# Exploring an antibody interface with pyrroline-5-carboxylate reductase

Pyrroline-5-carboxylate reductase catalyzes the last step of proline biosynthesis. The target here came from Flavobacteriaceae and may represent a single domain of the enzyme. The site spanned strands near the middle and end of its sequence, together with surrounding helices and loops.

Target sequence: MKVLVIGAGNMGLTYAEGMSKSKLLKKKNIMVLDKSEEKLQALHKIAHFDAFDALEDCVPKADIIFVAVKPYHAEDVFKSIQALVKPQQIIISIMQV

Starting antibody Fv: VH: EVQLQQSGAELVRPGALVKLSCKASGFTFSRSIMHWVKQRPEQGLEWIGRIFIIIDSIIYDPKFQGKASITADTSSNTAYLQLSSLTSEDTAVYYCARPLDLVSPFYLGYWGQGTSVTVSS VL: DIQMTQSPASLSVSVGETVTITCRASENIYNILAWYQQKQGKSPQLLVYAASKLADGVPSRFSGSGSGTQYSLKINSLQSEDFGNYYCQHGDFLSPWTFGGGTKLEIK

This is the structural model for those sequences.
């Protein structure tokens, strides 16, 4: 089972770290996406998650997708992933809507 | 139609154990999150915990750690709440509830009818 | 740990009046707030989510508002079926959820 967290802000990182403590998930099963190269490098060093900067490289691989971006980015994220998502994938928003 | 059908009322003795059930229909149970809520007579609502079923991720309120055990059986679409070492403080109505949807997961849109547990002294 | 302080604990009002119930969070909860109605002998029902959005089938005389740490539920032109208990709630995915202490709305 693979989990994707879209957004490596404080909320996204808290979610990735929290889920890595699950019985069924390990850090290798958790992907994190952010467009900031500096955030991805820092995240990789500290949290050891699989880090991505392109949606097409991670969205198709995920079973569960957490949307952890600020509300004003959320619509753009949903539009961007529409062509990539499949019916069996679970999408969860942890942003305020 | 989303439905959460809870098991019948329980009359139990102090120190016993009880297992309450919540049978789901009208949605994909394995992809869902189930919450449990306690309400003592003439009292407010207390959150017990929740299970994200597909990853078996369970969180409890600290007040219920060691008291409550939340499980789910995907073959029967049933969530369970087990209460151990019962005391009069456990006399309450217990609700199962499901989020409105997974893009609005912080709000309980669907509730079971409640199960009354009475712990006789 | 986030605490929710709901006030008043009870209200005695007449049909046709307008009421406001408030809920205060111990820190910013970013509009992640729900309001529930519970009539005598019934399960709670979701009225408002995301601080201000009405759940399906909820009459327009109900409205939610607020931001930051201060939130309100308003009932305009109270009807006889609106009497009962009201609860606010905050929660996130990885931490315990908290209900407000409740407000009992009674007929005067």
């Amino acid at each position: 089972m693979k989990v994707l967290v879209i957004g490596a802000g404080n909320m996204g990182l808290t979610y990735a770290e929290g889920m890595s403590k699950s019985k069924l998930l390990k850090k290798k099963n958790i992907m994190v996406l952010d467009k900031s190269e500096e955030k991805l490098q820092a995240l990789h060093k500290i949290a050891h998650f699989d880090a991505f900067d392109a949606l097409e490289d991670c969205v198709p691989k995920a079973d569960i997708i957490f949307v952890a971006v600020k509300p004003y980015h959320a619509e753009d994220v949903f539009k961007s992933i529409q062509a990539l998502v499949k019916p069996q994938q679970i999408i969860i928003s942890i942003m305020q809507v | 139609e989303v439905q959460l059908q809870q098991s019948g009322a329980e009359l139990v003795r102090p120190g016993a154990l009880v297992k309450l059930s919540c049978k789901a229909s009208g949605f994909t149970f394995s992809r869902s999150i189930m919450h449990w809520v306690k309400q003592r007579p003439e009292q407010g609502l207390e959150w017990i915990g929740r299970i994200f079923i597909i990853i078996d991720s369970i969180i409890y309120d600290p007040k219920f750690q060691g008291k409550a055990s939340i499980t789910a059986d995907t073959s029967s679409n049933t969530a369970y709440l087990q209460l151990s070492s019962l005391t009069s403080e456990d006399t309450a109505v217990y609700y199962c509830a499901r989020p409105l949807d997974l893009v609005s997961p912080f709000y309980l849109g669907y509730w079971g009818q409640g199960t009354s547990v009475t712990v006789s002294s | 740990d986030i605490q929710m302080t709901q006030s008043p604990a009870s209200l005695s009002v007449s049909v046709g009046e307008t009421v406001t119930i408030t809920c205060r969070a111990s820190e910013n909860i970013y509009n992640i707030l729900a309001w529930y109605q519970q009539k005598q002998g019934k399960s709670p029902q979701l009225l408002v989510y995301a601080a201000s959005k009405l759940a399906d089938g909820v009459p327009s005389r109900f409205s939610g508002s607020g931001s930051g740490t201060q939130y309100s539920l308003k009932i305009n032109s109270l009807q006889s079926e609106d009497f009962g208990n009201y609860y606010c709630q905050h929660g996130d995915f990885l931490s315990p959820w908290t209900f407000g202490g409740g407000t009992k709305l009674e007929i005067k």

None of these antibodies was made or tested, so all structures and binding effects are predictions. Numbering runs sequentially along each chain. Antibody residues are marked HC (heavy chain) or LC (light chain), and unmarked residues belong to the target. Each mutant was built on and compared with the working design, the best one so far.

## LC I32S

Predicted affinity held about level with LC I32S, so the starting design stayed. In CDR-L1, LC Ile32 had rested against Gln96. The serine mutant could not be placed reliably, leaving the tolerance unexplained.

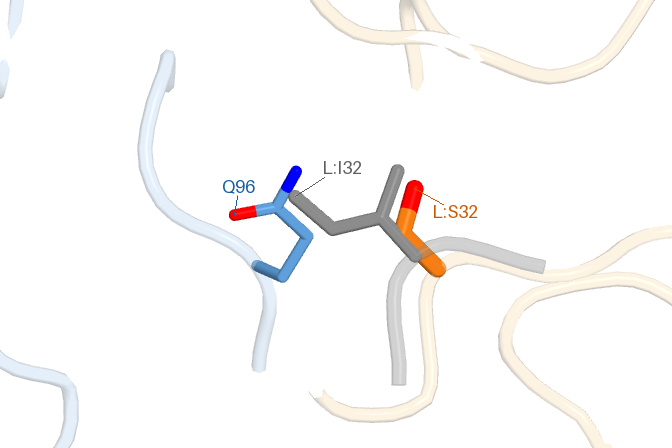
LC I32S beside Gln96, with the old side chain gray, the new one orange and the target blue. Throughout, dashed lines are the polar contacts of just the one model drawn; the discussion ignores those that don't recur across predictions.

## HC L102W

HC L102W was inferior by the score and was dropped. In CDR-H3, HC Leu102 had packed against Ile92 while its backbone hydrogen-bonded to that of Ser93. The mutant's pose was uncertain, but a bulky indole may have hindered that close backbone approach.

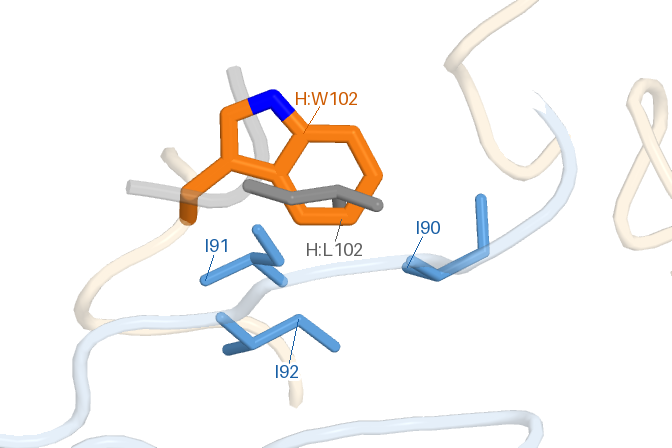
HC L102W with Ile90, Ile91 and Ile92.

## HC F106Y + LC F93T + LC L94F

Together, HC F106Y + LC F93T + LC L94F left predicted affinity essentially unchanged, and none was kept. HC Phe106 in CDR-H3 had contacted Ile94; tyrosine retained that contact and added hydrogen bonds to the backbone of Ser93, Ile94 and Met95.

In CDR-L3, LC Phe93 had engaged Tyr15 and Phe66, whereas threonine only grazed Ile92 through Ile94. LC Leu94 had touched Tyr15 and Gly18, and its phenylalanine replacement covered Tyr15, Phe66 and Ile94. The pose shifted, and gains may have offset losses.

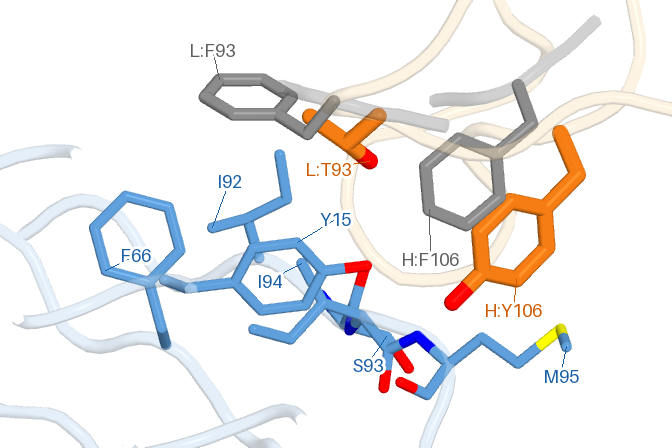
HC F106Y + LC F93T with Tyr15, Phe66 and Ile92 through Met95.

## HC F52W

By the model, HC F52W was less likely to bind, and phenylalanine stayed. HC Phe52 in CDR-H2 had sat against Ile64 and Ile92. No dependable pose emerged for tryptophan, whose larger ring perhaps fitted this hydrophobic patch poorly.

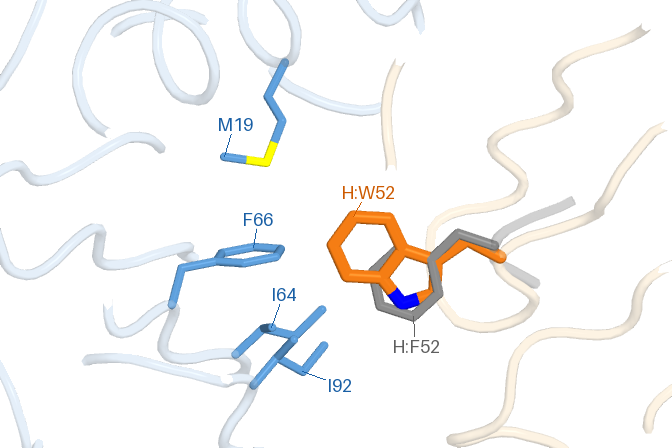
HC F52W with Met19, Ile64, Phe66 and Ile92.

## HC I55L + HC V103I + LC L94F

Predicted affinity increased with HC I55L + HC V103I + LC L94F, which became the working design. In CDR-H2, HC Ile55 had reached only Met1, while leucine also met Leu25 and Ile64. In CDR-H3, HC Val103 had touched Ser93, and the longer isoleucine added Phe78 and Ile91. LC Phe94 kept leucine's contact with Tyr15 and exchanged Gly18 for Met19.

Broader hydrophobic packing plausibly outweighed a lost hydrogen bond between the LC Phe93 backbone and Tyr15, although no single substitution could be credited.

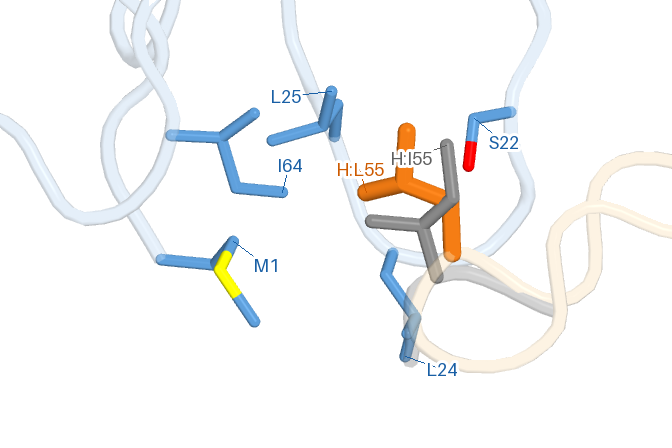
HC I55L with Met1, Ser22, Leu24, Leu25 and Ile64.

## LC I32V

LC I32V was comparable by the score and was not adopted. Isoleucine by now only brushed Gln96, whereas valine packed against it, as did LC Tyr30. Meanwhile, LC Asp92 lost contact with Tyr15. As with serine, side-chain size here seemed to matter little.

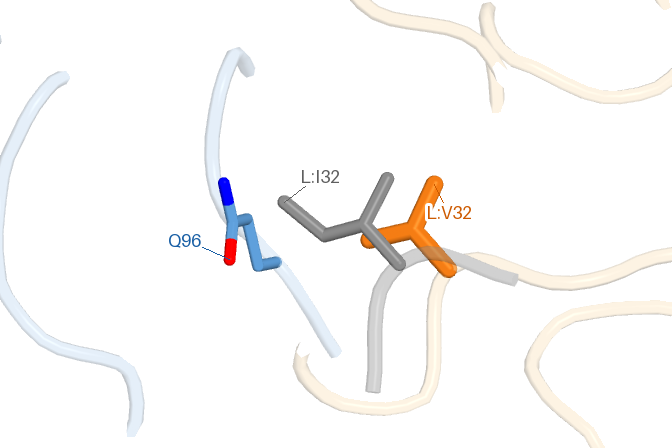
LC I32V beside Gln96.

## HC R31T + HC I54F + HC L102Y

The mutant HC R31T + HC I54F + HC L102Y was far less likely to bind, by the model, and was discarded. HC Arg31 in CDR-H1 had hydrogen-bonded to the backbone of Gln88 and Gln89 and leaned on Ile90. HC Ile54 in CDR-H2 had contacted Met1 and Ile90, and HC Leu102 had held Ile92 and Ser93.

Threonine lacks arginine's reach, and the new rings may have crowded the strand, but without a trustworthy pose or separate mutants the cause remained open.

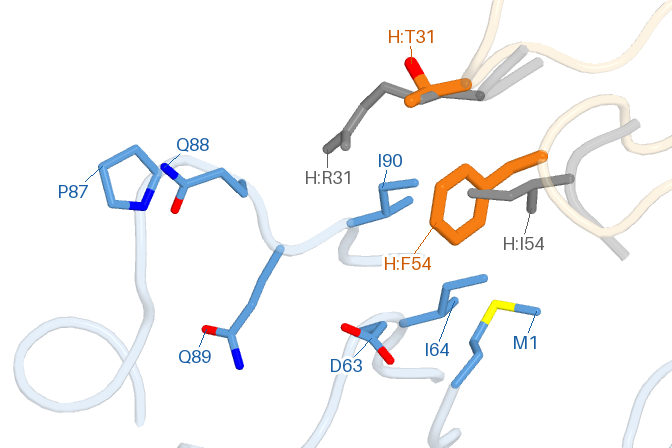
HC I54F + HC R31T with Met1, Ile64 and Pro87 through Ile90.

## HC L55K + LC F93M + LC F94A

Predicted affinity decreased sharply with HC L55K + LC F93M + LC F94A, so the working design stood. HC Leu55 had packed against Met1, Leu25 and Ile64. LC Phe93 had covered Tyr15, Phe66, Ile92 and Ile94, and LC Phe94 had met Tyr15 and Met19.

The mutant's placement was unresolved. Putting a charge among nonpolar residues and removing both rings could each have contributed.

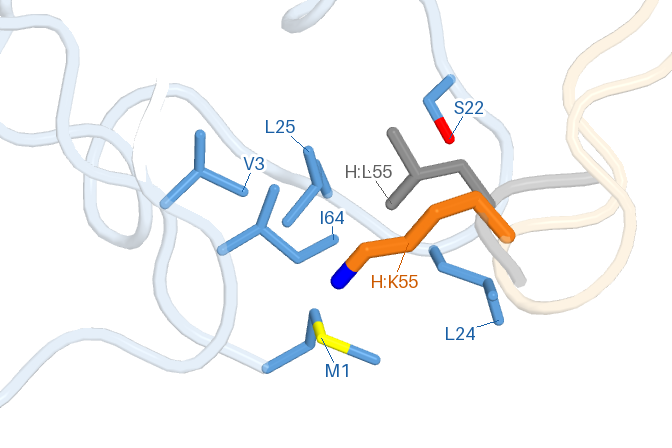
HC L55K overlaid on the earlier pose, with Met1, Leu24, Leu25 and Ile64.

## HC P105N

HC P105N was far superior by the score and became the working design. In CDR-H3, HC Pro105 had lain against Ile92 and Ser93; asparagine instead hydrogen-bonded to the Ser93 backbone. The HC Ile103 backbone also gained a hydrogen bond to Ser93, HC Phe106 reached the same residue, and LC Ile32 met Met95, although LC Asp92 lost Tyr15.

Proline restricts the backbone and cannot donate a hydrogen bond. Asparagine may have both supplied a polar partner and let the loop settle along the target strand.

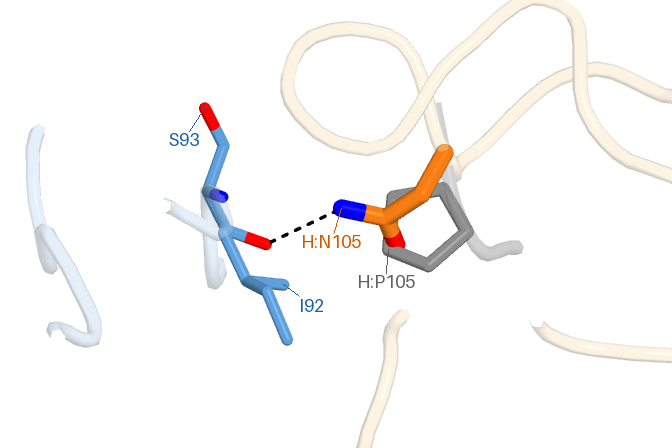
HC P105N with Ile92 and Ser93.

## HC F52W

On this newer background, HC F52W greatly decreased predicted affinity and was again rejected. HC Phe52 had still contacted Ile64 and Ile92, and tryptophan again gave no reliable pose. The repeated result suggested a size limit at this position.

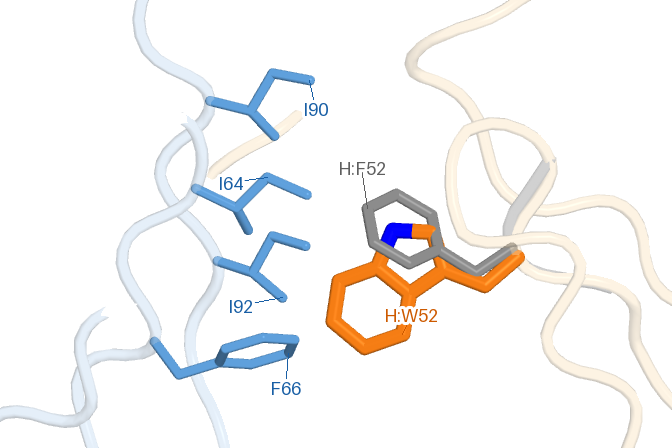
HC F52W overlaid on the earlier pose, with Ile64, Phe66, Ile90 and Ile92.

## HC L55W

By the score, HC L55W was far inferior, and leucine was retained. Tryptophan kept leucine's contacts with Leu25 and Ile64 and added Met19, Leu24 and Phe66. However, HC Ile54 lost Met1, and Ser93 lost both its hydrogen bond to HC Ile103 and its contact with HC Phe106. The large ring may have gained local packing by displacing CDR-H3.

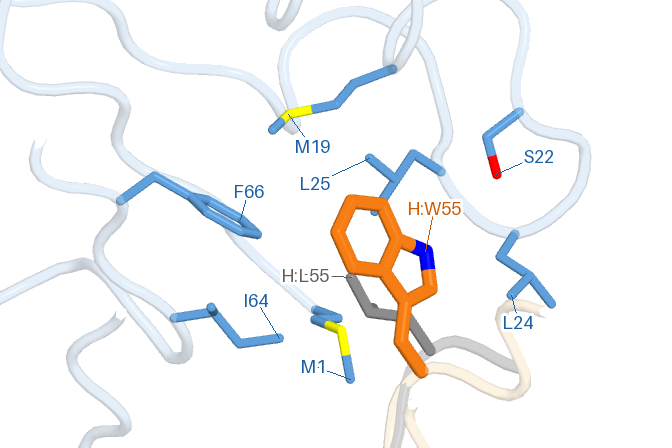
HC L55W with Met19, Leu24, Leu25, Ile64 and Phe66.

## HC R31Y

HC R31Y made binding less likely in the model and was set aside. Tyrosine preserved arginine's packing against Ile90 but lost its hydrogen bonds to the Gln88 and Gln89 backbone. A new contact between HC Leu55 and Phe66 apparently could not compensate.

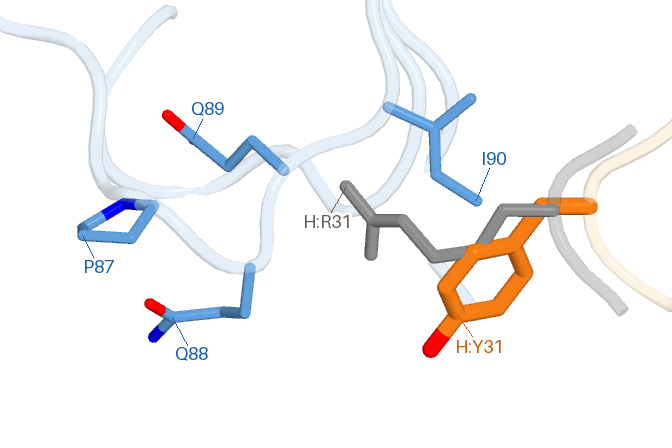
HC R31Y with Pro87, Gln88, Gln89 and Ile90.

## HC S57L

With HC S57L, predicted affinity increased, and the mutant became the working design. HC Ser57 in CDR-H2 had made no consistent target contact. Leucine only skimmed Met19 and Ser22, while HC Phe52 gained Phe66. Such light contact hardly explained the improvement, which may have been indirect.

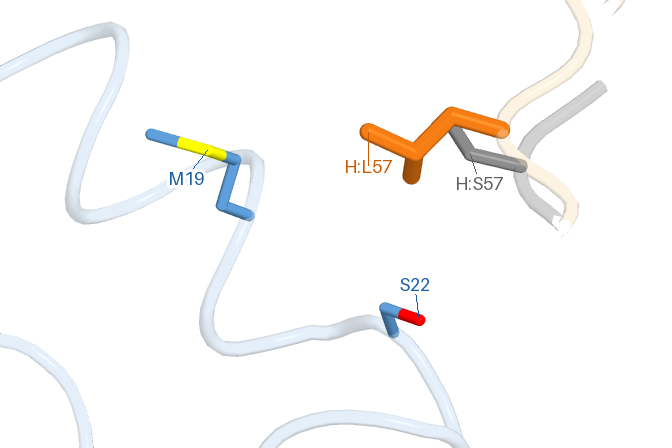
HC S57L with Met19 and Ser22.

## LC F94I

LC F94I proved inferior by the score and was not kept. Phenylalanine had spanned the target's Tyr15, Met19 and Ile94, whereas isoleucine touched Met11 and Tyr15. Contacts appeared elsewhere, including HC Leu57 with Met19 and LC Phe93 with Tyr15, but seemingly did not replace the broad aromatic face.

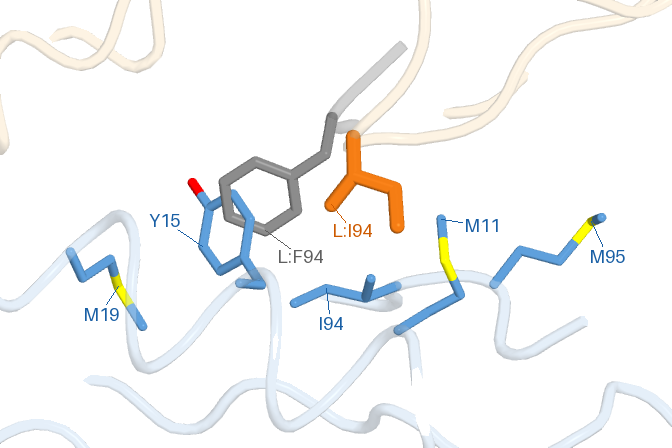
LC F94I with the target's Met11, Tyr15, Met19, Ile94 and Met95.

## HC L55E

A large decrease in predicted affinity followed HC L55E, leaving the working design unchanged. HC Leu55 had nestled against Leu25, Ile64 and Phe66. The glutamate mutant had no convincing pose, but burying a carboxylate in that nonpolar patch would probably have been costly.

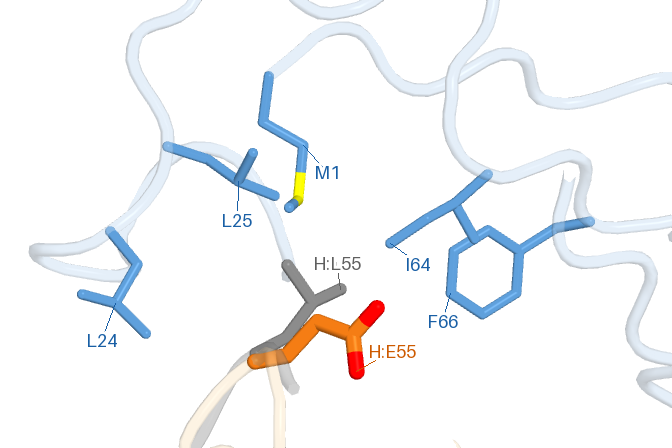
HC L55E overlaid on the earlier pose, with Leu25, Ile64 and Phe66.

## The final design and what the target favored

The best design carried HC I55L + HC S57L + HC V103I + HC P105N + LC L94F. It was far superior to the start by the score, with a confidently predicted interface.

Final sequence: VH: EVQLQQSGAELVRPGALVKLSCKASGFTFSRSIMHWVKQRPEQGLEWIGRIFIILDLIIYDPKFQGKASITADTSSNTAYLQLSSLTSEDTAVYYCARPLDLISNFYLGYWGQGTSVTVSS VL: DIQMTQSPASLSVSVGETVTITCRASENIYNILAWYQQKQGKSPQLLVYAASKLADGVPSRFSGSGSGTQYSLKINSLQSEDFGNYYCQHGDFFSPWTFGGGTKLEIK

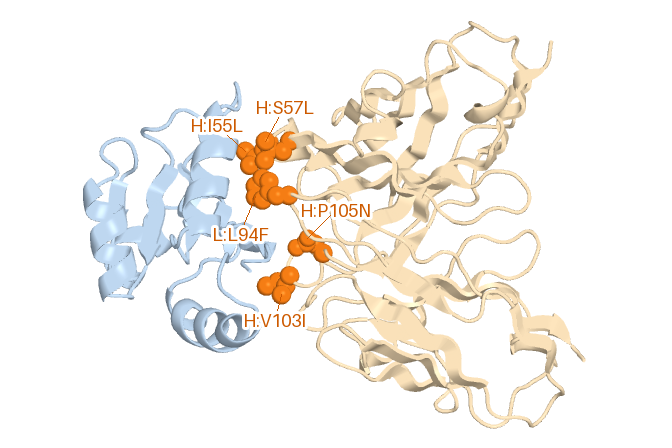
The final complex, with the target pale blue, the antibody pale orange and the substituted side chains as orange spheres.

The predictions favored hydrogen bonds to the target's backbone, surrounded by well-fitted hydrophobic side chains. HC Arg31 supplied those bonds at Gln88 and Gln89, while HC Asn105 and the HC Leu102 backbone supplied them at Ser93.

For packing, the favored design used medium-sized aliphatic residues: HC Leu55 against Leu25, Ile64 and Phe66, HC Leu102 against Ile92, and HC Ile103 against Phe78 and Ile91. HC Phe52 and LC Phe93 covered Phe66 and Ile92, and LC Phe94 spanned Tyr15, Met19 and Ile94. HC Leu57 was preferred to serine at the edge, while LC Ile32 tolerated smaller replacements.

The predictions argued against charge in place of HC Leu55, tryptophan in place of HC Phe52, HC Leu55 or HC Leu102, and extra packing gained at the expense of backbone hydrogen bonds.